Engineer: The target is an HTH cro/C1-type domain-containing protein from the Microgenomates group, possibly just one domain of it. Its sequence is: MGSQQQFGQNIKSARNKTGLTQQQIADKAKMHVNYYARIERGGENPSYEALEKIVKALGIKSSEVLPF
The starting binder is an antibody Fv, heavy chain then light chain: VH: EVQLQESGAELMKPGASVKISCKATGYTFTQYDMEWIKQRPGHSLEWIGEIWLEEGTAYYNEKVKGKVTFTADASSNTAYMQLSSLTSEDSAVYYCARPLTGGAYWGQGTTLTVSS VL: DIELTQSPATLSVTPGDSVSLSCRASQSVDNNLHWYQQKSHESPRLLIKYVNKLNSGIPSRFSGSGSGTDFTLSINSVETEDFGVYFCQQGIDQSITFGGGTKLDIK

Backbone model:
Amino acid sequence: MGSQQQFGQNIKSARNKTGLTQQQIADKAKMHVNYYARIERGGENPSYEALEKIVKALGIKSSEVLPF
Amino acid sequence: EVQLQESGAELMKPGASVKISCKATGYTFTQYDMEWIKQRPGHSLEWIGEIWLEEGTAYYNEKVKGKVTFTADASSNTAYMQLSSLTSEDSAVYYCARPLTGGAYWGQGTTLTVSS
Amino acid sequence: DIELTQSPATLSVTPGDSVSLSCRASQSVDNNLHWYQQKSHESPRLLIKYVNKLNSGIPSRFSGSGSGTDFTLSINSVETEDFGVYFCQQGIDQSITFGGGTKLDIK
Repeated sequence: MGSQQQFGQNIKSARNKTGLTQQQIADKAKMHVNYYARIERGGENPSYEALEKIVKALGIKSSEVLPF
Repeated sequence: EVQLQESGAELMKPGASVKISCKATGYTFTQYDMEWIKQRPGHSLEWIGEIWLEEGTAYYNEKVKGKVTFTADASSNTAYMQLSSLTSEDSAVYYCARPLTGGAYWGQGTTLTVSS
Repeated sequence: DIELTQSPATLSVTPGDSVSLSCRASQSVDNNLHWYQQKSHESPRLLIKYVNKLNSGIPSRFSGSGSGTDFTLSINSVETEDFGVYFCQQGIDQSITFGGGTKLDIK
């Protein structure tokens, strides 16, 4: 499993712990749900700005989702 | 070696349906999404959509809603794209591809010609 | 959809020239901007991902820059194998979209 796929899995796991849907997290992070869902699947490598929006929406730190 | 091998060229009449295949080798089939891209002669690339092979969920470009259906057969490592109600606007080369985060491997393209 | 406008449509150069190709997005795509090369009768080849990250096996004479809405692909000292069509692509929105392409021709 590549690092992008592991990163996406970590984000998905964090979201599952919140109980929020992909749509709800995408709305909080101010991004399109298709783009967000692609990130969870390892299909996108988000910028630092996008990562910040995601971790803030999830209520976590980036260290909880970065695989390195 | 990662390879995506598409089915051969198709000559179809208006109103028909066609199913284009994309056989994946050299990796675990469900590890990556499969993208589908259209290119009409002399035109740019148009994203048709993608299928999340692990769960079988398809995401379509709104412009092709109702025209296209993605399926897959994990036992044969093959993804499929079906186009229905063919018109001359469907004449194009169709590519399957792994996402850029998966190394951006592309099939060789399937030429579809729709002619009366 | 996010529209990507590439300019110029065609660029005629002599091998050895250095060139820049422009891609402008109708709204911010953050860093989600990628470049492909397509030669006649071939599948597209990924050159650069996420603005400036060279894909594996791509010569270092290719480079990318830009952010937000304005992006540039640069080729330092064009070689004969570089002629073809270049497309930019974004994937930050509901749909993935490509630019209209820039054709790099021999002068």
I number each chain sequentially from its first residue. What does the site look like?

Analyst: It joins helix residues, including Q4, Q5, N34, Y35, R38, R41 and E49, to a loop running through G42, G43, E44, N45 and S47, with H32 nearby. R38 and R41 give it positive charge, while E44 and E49 give it negative charge. The heavy chain mostly covers R41 and the glycines, and the light chain covers E44, N45 and the H32–R38 stretch. Every structure here is modelled, and every verdict on binding is a prediction drawn from that modelled interface, not a measurement.

Engineer: The starting design is the first reference. Light I92, in CDR-L3, packs on the target's Y35. Would you expect I92E to destabilise the complex?

Analyst: Yes, the complex is likely destabilised, by a large margin, so the reference stays. The model gives E92 no reliable placement, so its new contacts can't be read. Probably a charged side chain is a poor substitute for a greasy one against an aromatic ring.

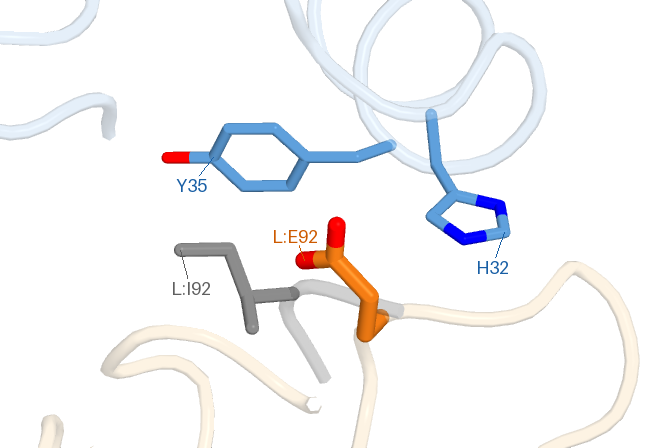
Light I92E beside target residues H32 and Y35, with the old side chain in gray, the new one in orange and the target in blue. The close-ups each come from a single predicted structure, whose polar contacts are dashed; the text goes by what most predictions agree on, which may be fewer bonds.

Engineer: The next candidate is heavy Y59H with light N32D. Y59, in CDR-H2, hydrogen-bonds to and packs on R41. N32, in CDR-L1, hydrogen-bonds to E44. Should this pair bind worse than the reference?

Analyst: Yes, far worse is the prediction, and the reference is unchanged. Neither new residue settles into a trustworthy position. N32D puts a negative charge near E44, which may repel it, but the two swaps come together and the blame can't be divided.

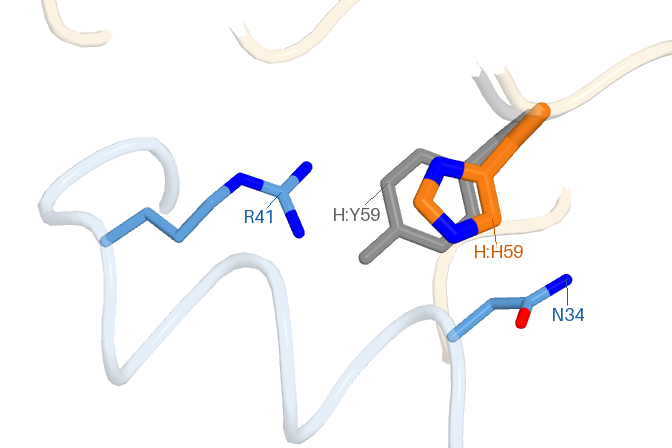
Heavy Y59H, laid onto the earlier design's pose, near target residues N34 and R41.

Engineer: Heavy E50, also in CDR-H2, forms salt bridges with both R38 and R41. Say we engineer E50D. Gain, loss, or no real change?

Analyst: A loss, by prediction, and the reference holds. D50 keeps the negative charge, but the model can't place it with confidence. Aspartate is one carbon shorter, so it may not serve both arginines as well.

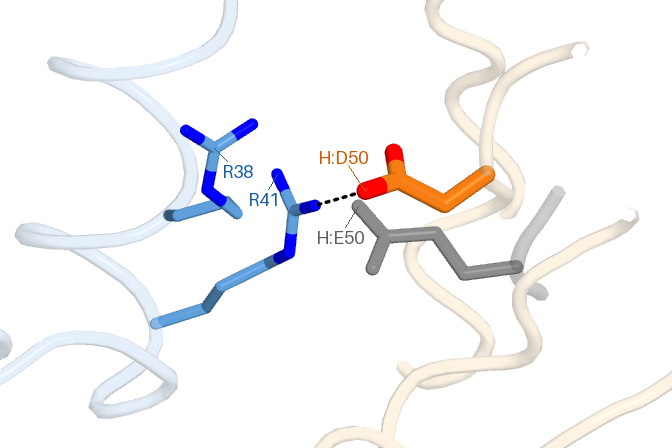
Heavy E50D with target residues R38 and R41.

Engineer: Light Y50, in CDR-L2, hydrogen-bonds to E44 and to the backbone of N45, and packs on N45. Would Y50E destabilise the complex?

Analyst: Yes, it is likely destabilised, and the reference stays. No dependable contacts emerge for E50. The swap removes an aromatic ring and sets a second acid near E44, so repulsion is a reasonable inference.

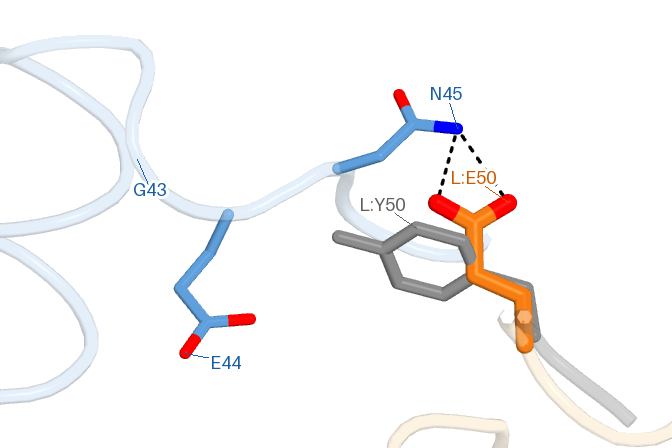
Light Y50E near target residues G43, E44 and N45.

Engineer: Now heavy T101E with light Y50F. T101, in CDR-H3, packs on Q4, G43 and E44 and hydrogen-bonds to the backbone of G42. Y50 has the contacts you just heard. Is this candidate worse than the reference?

Analyst: Yes, it is expected to be far worse, and it is dropped. Both new side chains are left without a clear pose. T101E brings a larger, acidic side chain close to E44, a likely source of strain, though this pair can't show which swap costs more.

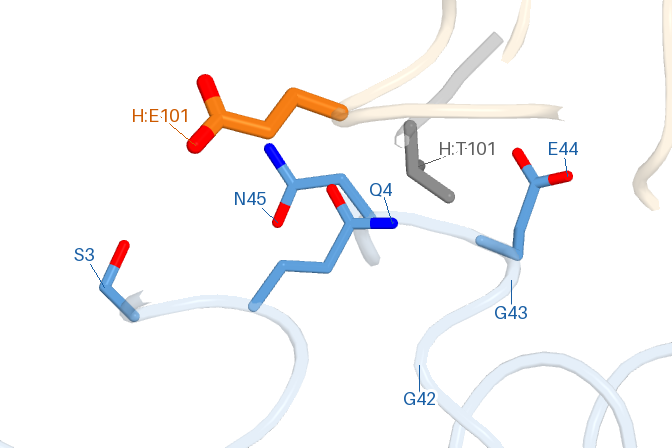
Heavy T101E among target residues S3, Q4, G42, G43, E44 and N45.

Engineer: Try light N32S with light Q94E. N32 hydrogen-bonds to E44, and Q94, in CDR-L3, uses its backbone to hydrogen-bond to N34. Gain, loss, or neither?

Analyst: A predicted loss, so the reference remains. The modelled positions of S32 and E94 are too uncertain to interpret. Serine is polar but shorter than asparagine, which may weaken the link to E44. Q94E could also contribute.

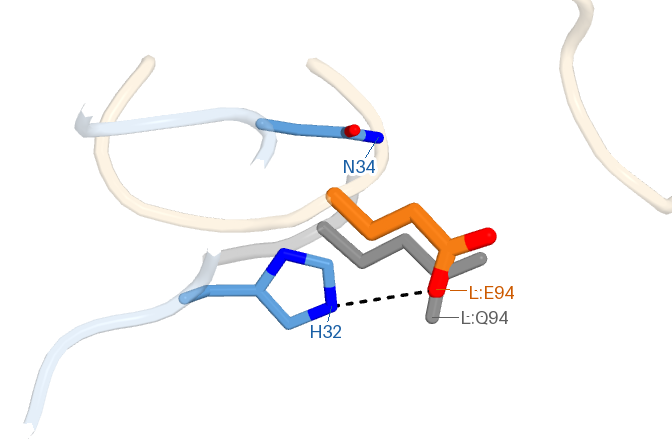
Light Q94E near target residues H32 and N34.

Engineer: Heavy W52, in CDR-H2, packs on R41. Would you expect W52Y to destabilise the complex?

Analyst: No, the complex is likely stabilised, and W52Y is carried forward as the new reference. Y52 still packs on R41, so an aromatic side chain is kept there. The listed contacts don't explain the improvement.

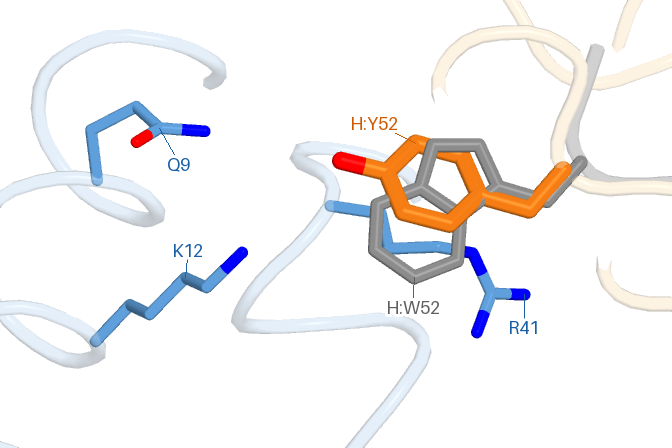
Heavy W52Y with target residues Q9, K12 and R41.

Engineer: With Y52 in place, go back to light N32 and its hydrogen bond to E44. Should N32F bind worse than the reference?

Analyst: Yes, far worse, as predicted, and the reference is kept. F32 has no pose worth trusting. Its side chain can't hydrogen-bond, so the polar link to E44 is presumably lost.

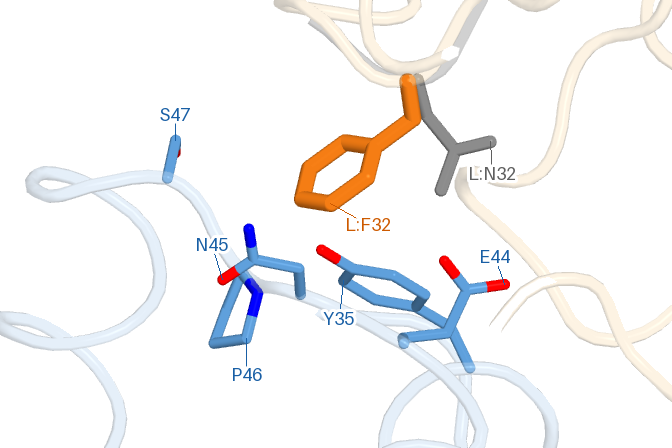
Light N32F, laid onto the earlier design's pose, near target residues Y35, E44, N45, P46 and S47.

Engineer: Next, heavy D33G with heavy T101G. D33, in CDR-H1, packs on R41 and forms a salt bridge with it. T101 packs on G43 and E44 in this reference. Gain, loss, or no real change?

Analyst: A large predicted loss, and the reference stands. Neither glycine is confidently positioned. Glycine has no side chain, so D33's charge opposite R41 and T101's packing both go. Their separate costs aren't known.

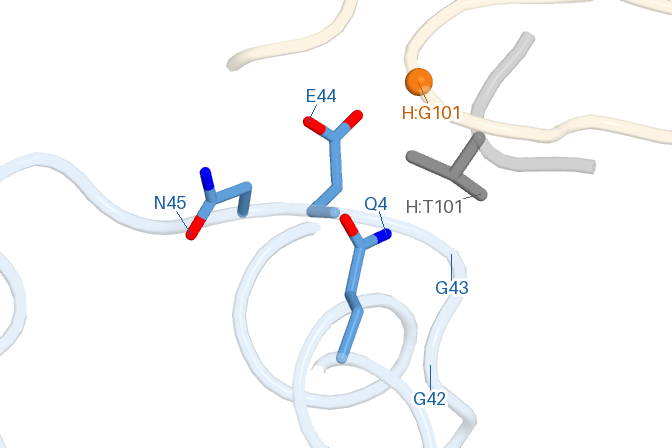
Heavy T101G among target residues Q4, G42, G43, E44 and N45.

Engineer: Light Y50 still touches E44 and N45 as before. Would Y50V destabilise the complex?

Analyst: Yes, it is likely strongly destabilised, and Y50 stays. V50 can't be placed reliably. Valine has neither the ring nor the hydroxyl, so both the packing and the polar contacts are probably weakened.

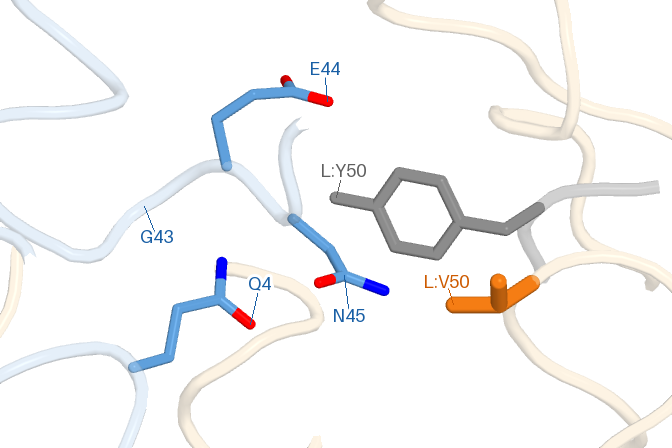
Light Y50V near target residues Q4, G43, E44 and N45.

Engineer: Now light Q94E by itself. Q94 packs on H32, and its backbone hydrogen-bonds to N34. Is this worse than the reference?

Analyst: No, it is predicted to be about the same, so it isn't carried forward. E94 keeps both contacts, and light N31 newly packs on S47. The preserved contacts fit a neutral result.

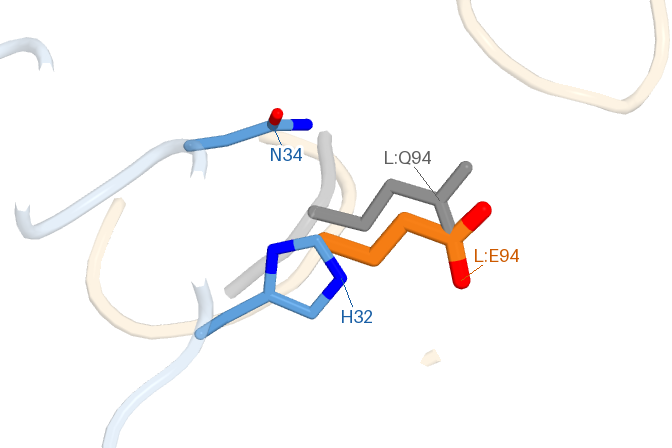
Light Q94E with target residues H32 and N34.

Engineer: Light G91, in CDR-L3, makes a backbone hydrogen bond to R38. Suppose we install G91R. Gain, loss, or neither?

Analyst: A gain, according to the prediction, and G91R joins W52Y in the new reference. R91 keeps the backbone bond, packs on E44 and forms a salt bridge with it. That opposite-charge pairing is the likely benefit, and it seems to outweigh having R38's like charge nearby.

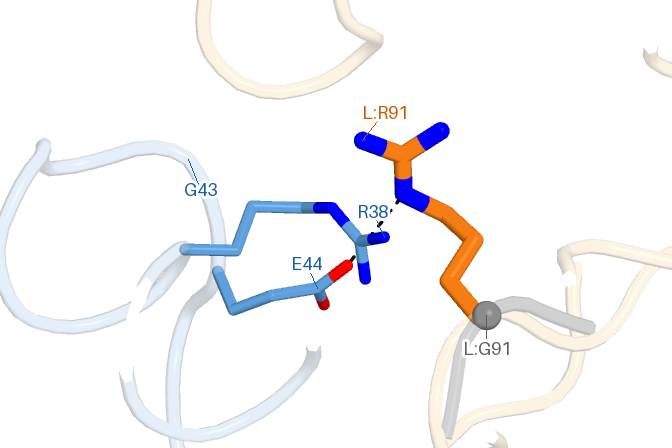
Light G91R near target residues R38, G43 and E44.

Engineer: So R91 now has the E44 salt bridge and the backbone bond to R38. Would R91H destabilise the complex?

Analyst: Yes, a large destabilisation is likely, and R91 stays. H91 ends up without a clear placement. Histidine is shorter and mostly uncharged at neutral pH, so it is probably a weak stand-in for arginine beside E44.

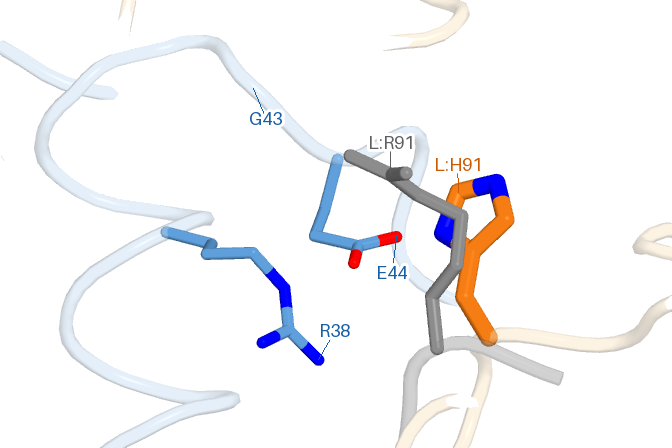
Light R91H near target residues R38, G43 and E44.

Engineer: Take light R91S with light Q94E. R91 has the contacts just described, and Q94 hydrogen-bonds to N34 through its backbone. Should this pair bind worse than the reference?

Analyst: Yes, far worse is expected, and the reference is unchanged. S91 keeps the backbone bond to R38 and hydrogen-bonds to E44, but it has no charge for a salt bridge. The backbones of E94 and D93 gain bonds to R38, which evidently don't compensate in the model. Losing the salt bridge is a plausible cause, though the pair doesn't isolate it.

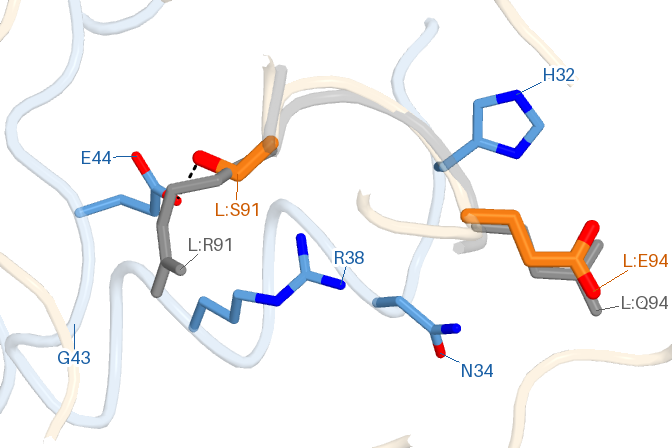
Light R91S and Q94E with target residues H32, N34, R38, G43 and E44.

Engineer: Heavy Y59F with light D30K is next. Y59 hydrogen-bonds to and packs on R41. D30, in CDR-L1, hydrogen-bonds to S47 but sits near the like charge of E49. Gain, loss, or no real change?

Analyst: A large loss is predicted, so neither swap is kept. Both new residues lack a dependable pose. Phenylalanine has no hydroxyl, so the hydrogen bond to R41 is probably gone. Lysine should suit E49's charge better, yet any such benefit doesn't rescue the pair.

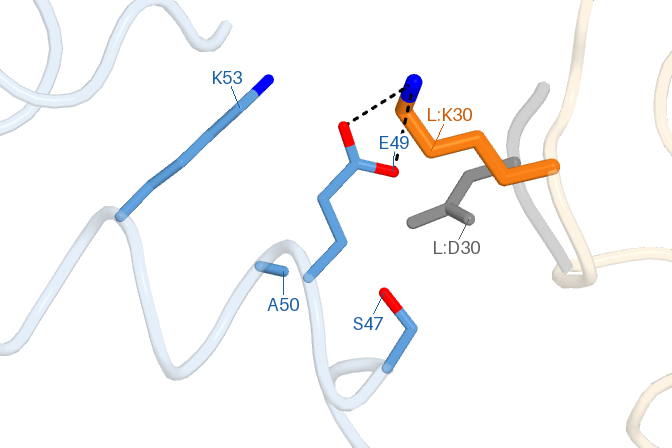
Light D30K near target residues S47, E49, A50 and K53.

Engineer: Now heavy A58T with light Q94E. A58, in CDR-H2, has no steady target contact, and Q94 makes its backbone bond to N34. Would you expect the pair to destabilise the complex?

Analyst: No, the complex is likely stabilised, and both swaps enter the reference. T58 still makes no steady contact. E94 keeps the N34 bond and packs on H32, while light D93 loses its hydrogen bond to H32. These contacts don't clearly explain the gain, and neither swap can claim it alone.

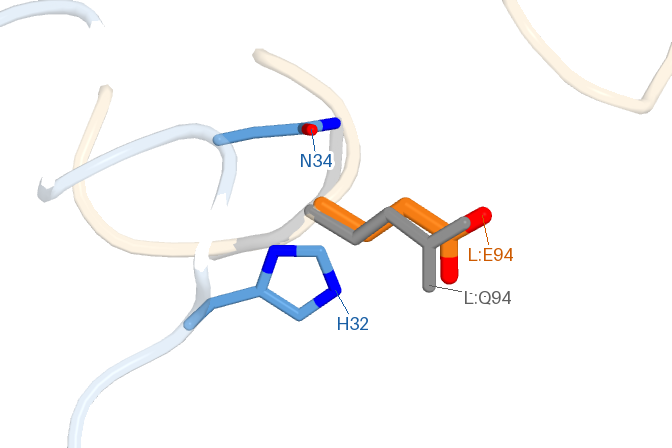
Light Q94E with target residues H32 and N34.

Engineer: Light Y50 keeps its bonds to E44 and the N45 backbone, plus its packing on N45. Should Y50F, now on its own, bind worse than the reference?

Analyst: Yes, it is predicted to be far worse, and Y50 remains. F50 has no trustworthy pose. This swap keeps the ring and removes only the hydroxyl, so the polar contacts probably matter a good deal.

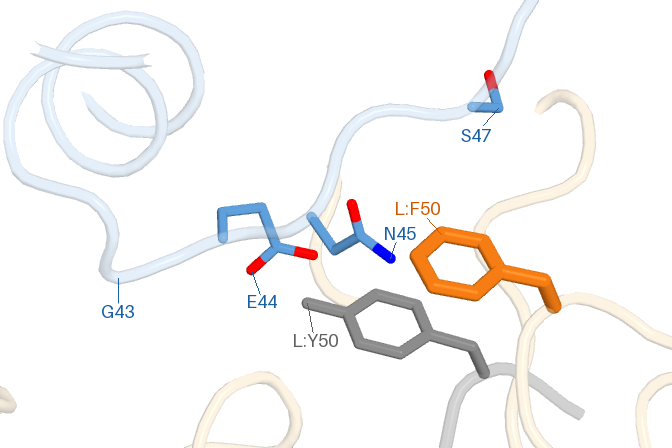
Light Y50F near target residues G43, E44, N45 and S47.

Engineer: The last candidate is heavy A104R with light R91S. A104, in CDR-H3, has no steady target contact, and R91 holds its E44 salt bridge and R38 backbone bond. Gain, loss, or neither?

Analyst: A large loss, by prediction, and the reference stands. R104 finds no steady contact. S91 hydrogen-bonds to E44 without the salt bridge. Heavy Y32 gains packing on Q5, heavy T101 gains packing on N45, and D93 gains a backbone bond to R38. Against that, heavy E55 loses a salt bridge with K12, and Y59 loses its contacts with R41. Fewer charge pairings may explain the drop, but the two swaps can't be separated.

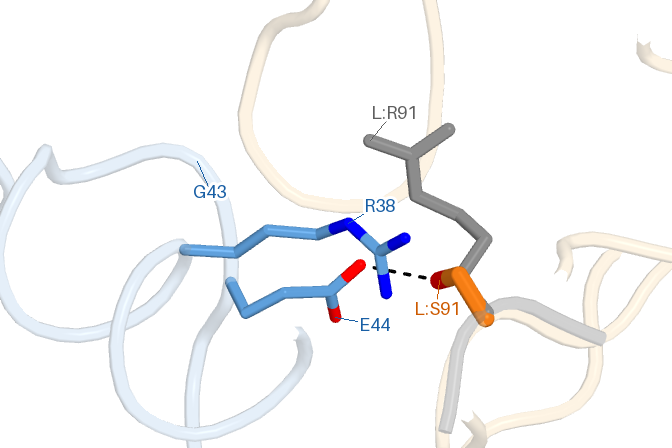
Light R91S near target residues R38, G43 and E44.

Engineer: Which design finishes as the overall best?

Analyst: The one carrying heavy W52Y and A58T with light G91R and Q94E. It is predicted to be far better than the start, with moderate confidence in its modelled interface.
Final sequence, heavy chain then light chain: VH: EVQLQESGAELMKPGASVKISCKATGYTFTQYDMEWIKQRPGHSLEWIGEIYLEEGTTYYNEKVKGKVTFTADASSNTAYMQLSSLTSEDSAVYYCARPLTGGAYWGQGTTLTVSS VL: DIELTQSPATLSVTPGDSVSLSCRASQSVDNNLHWYQQKSHESPRLLIKYVNKLNSGIPSRFSGSGSGTDFTLSINSVETEDFGVYFCQQRIDESITFGGGTKLDIK

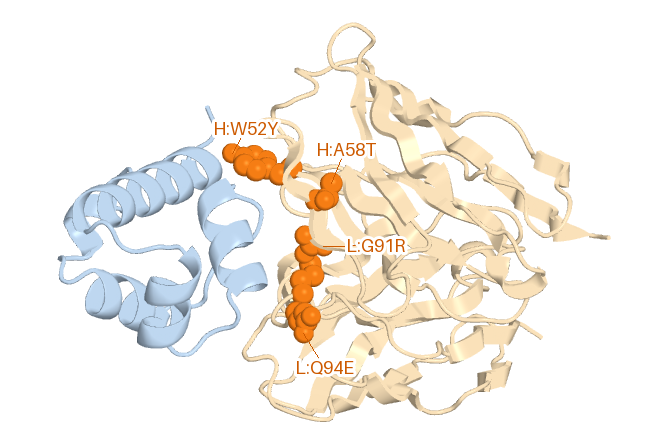
The whole final complex, with the target in pale blue, the binder in pale orange and the side chains that differ from the start as orange spheres.

Engineer: What does this target want from a binder?

Analyst: The predictions favor acids facing the basic helix residues. Heavy E50 pairs with R38 and R41, and even aspartate does worse there. Heavy D33 pairs with R41, though its removal is tested only alongside T101G. An aromatic suits heavy 52, with tyrosine favored over tryptophan. Tyrosine looks best at heavy 59, but histidine and phenylalanine each fail there with a partner swap.

Around E44, the predictions favor arginine at light 91, asparagine at light 32 and tyrosine at light 50. Histidine falls well short at 91, and serine does so in two pairs. At 50, glutamate, valine and phenylalanine all lose, so both ring and hydroxyl seem worth keeping. Extra acids near E44 look risky.

Heavy 101 seems to want a small, polar threonine, since both glutamate and glycine fail there, though only in pairs. Light 92 should stay hydrophobic against Y35. Light 94 is more forgiving: glutamate is neutral alone, and its pairings go both ways.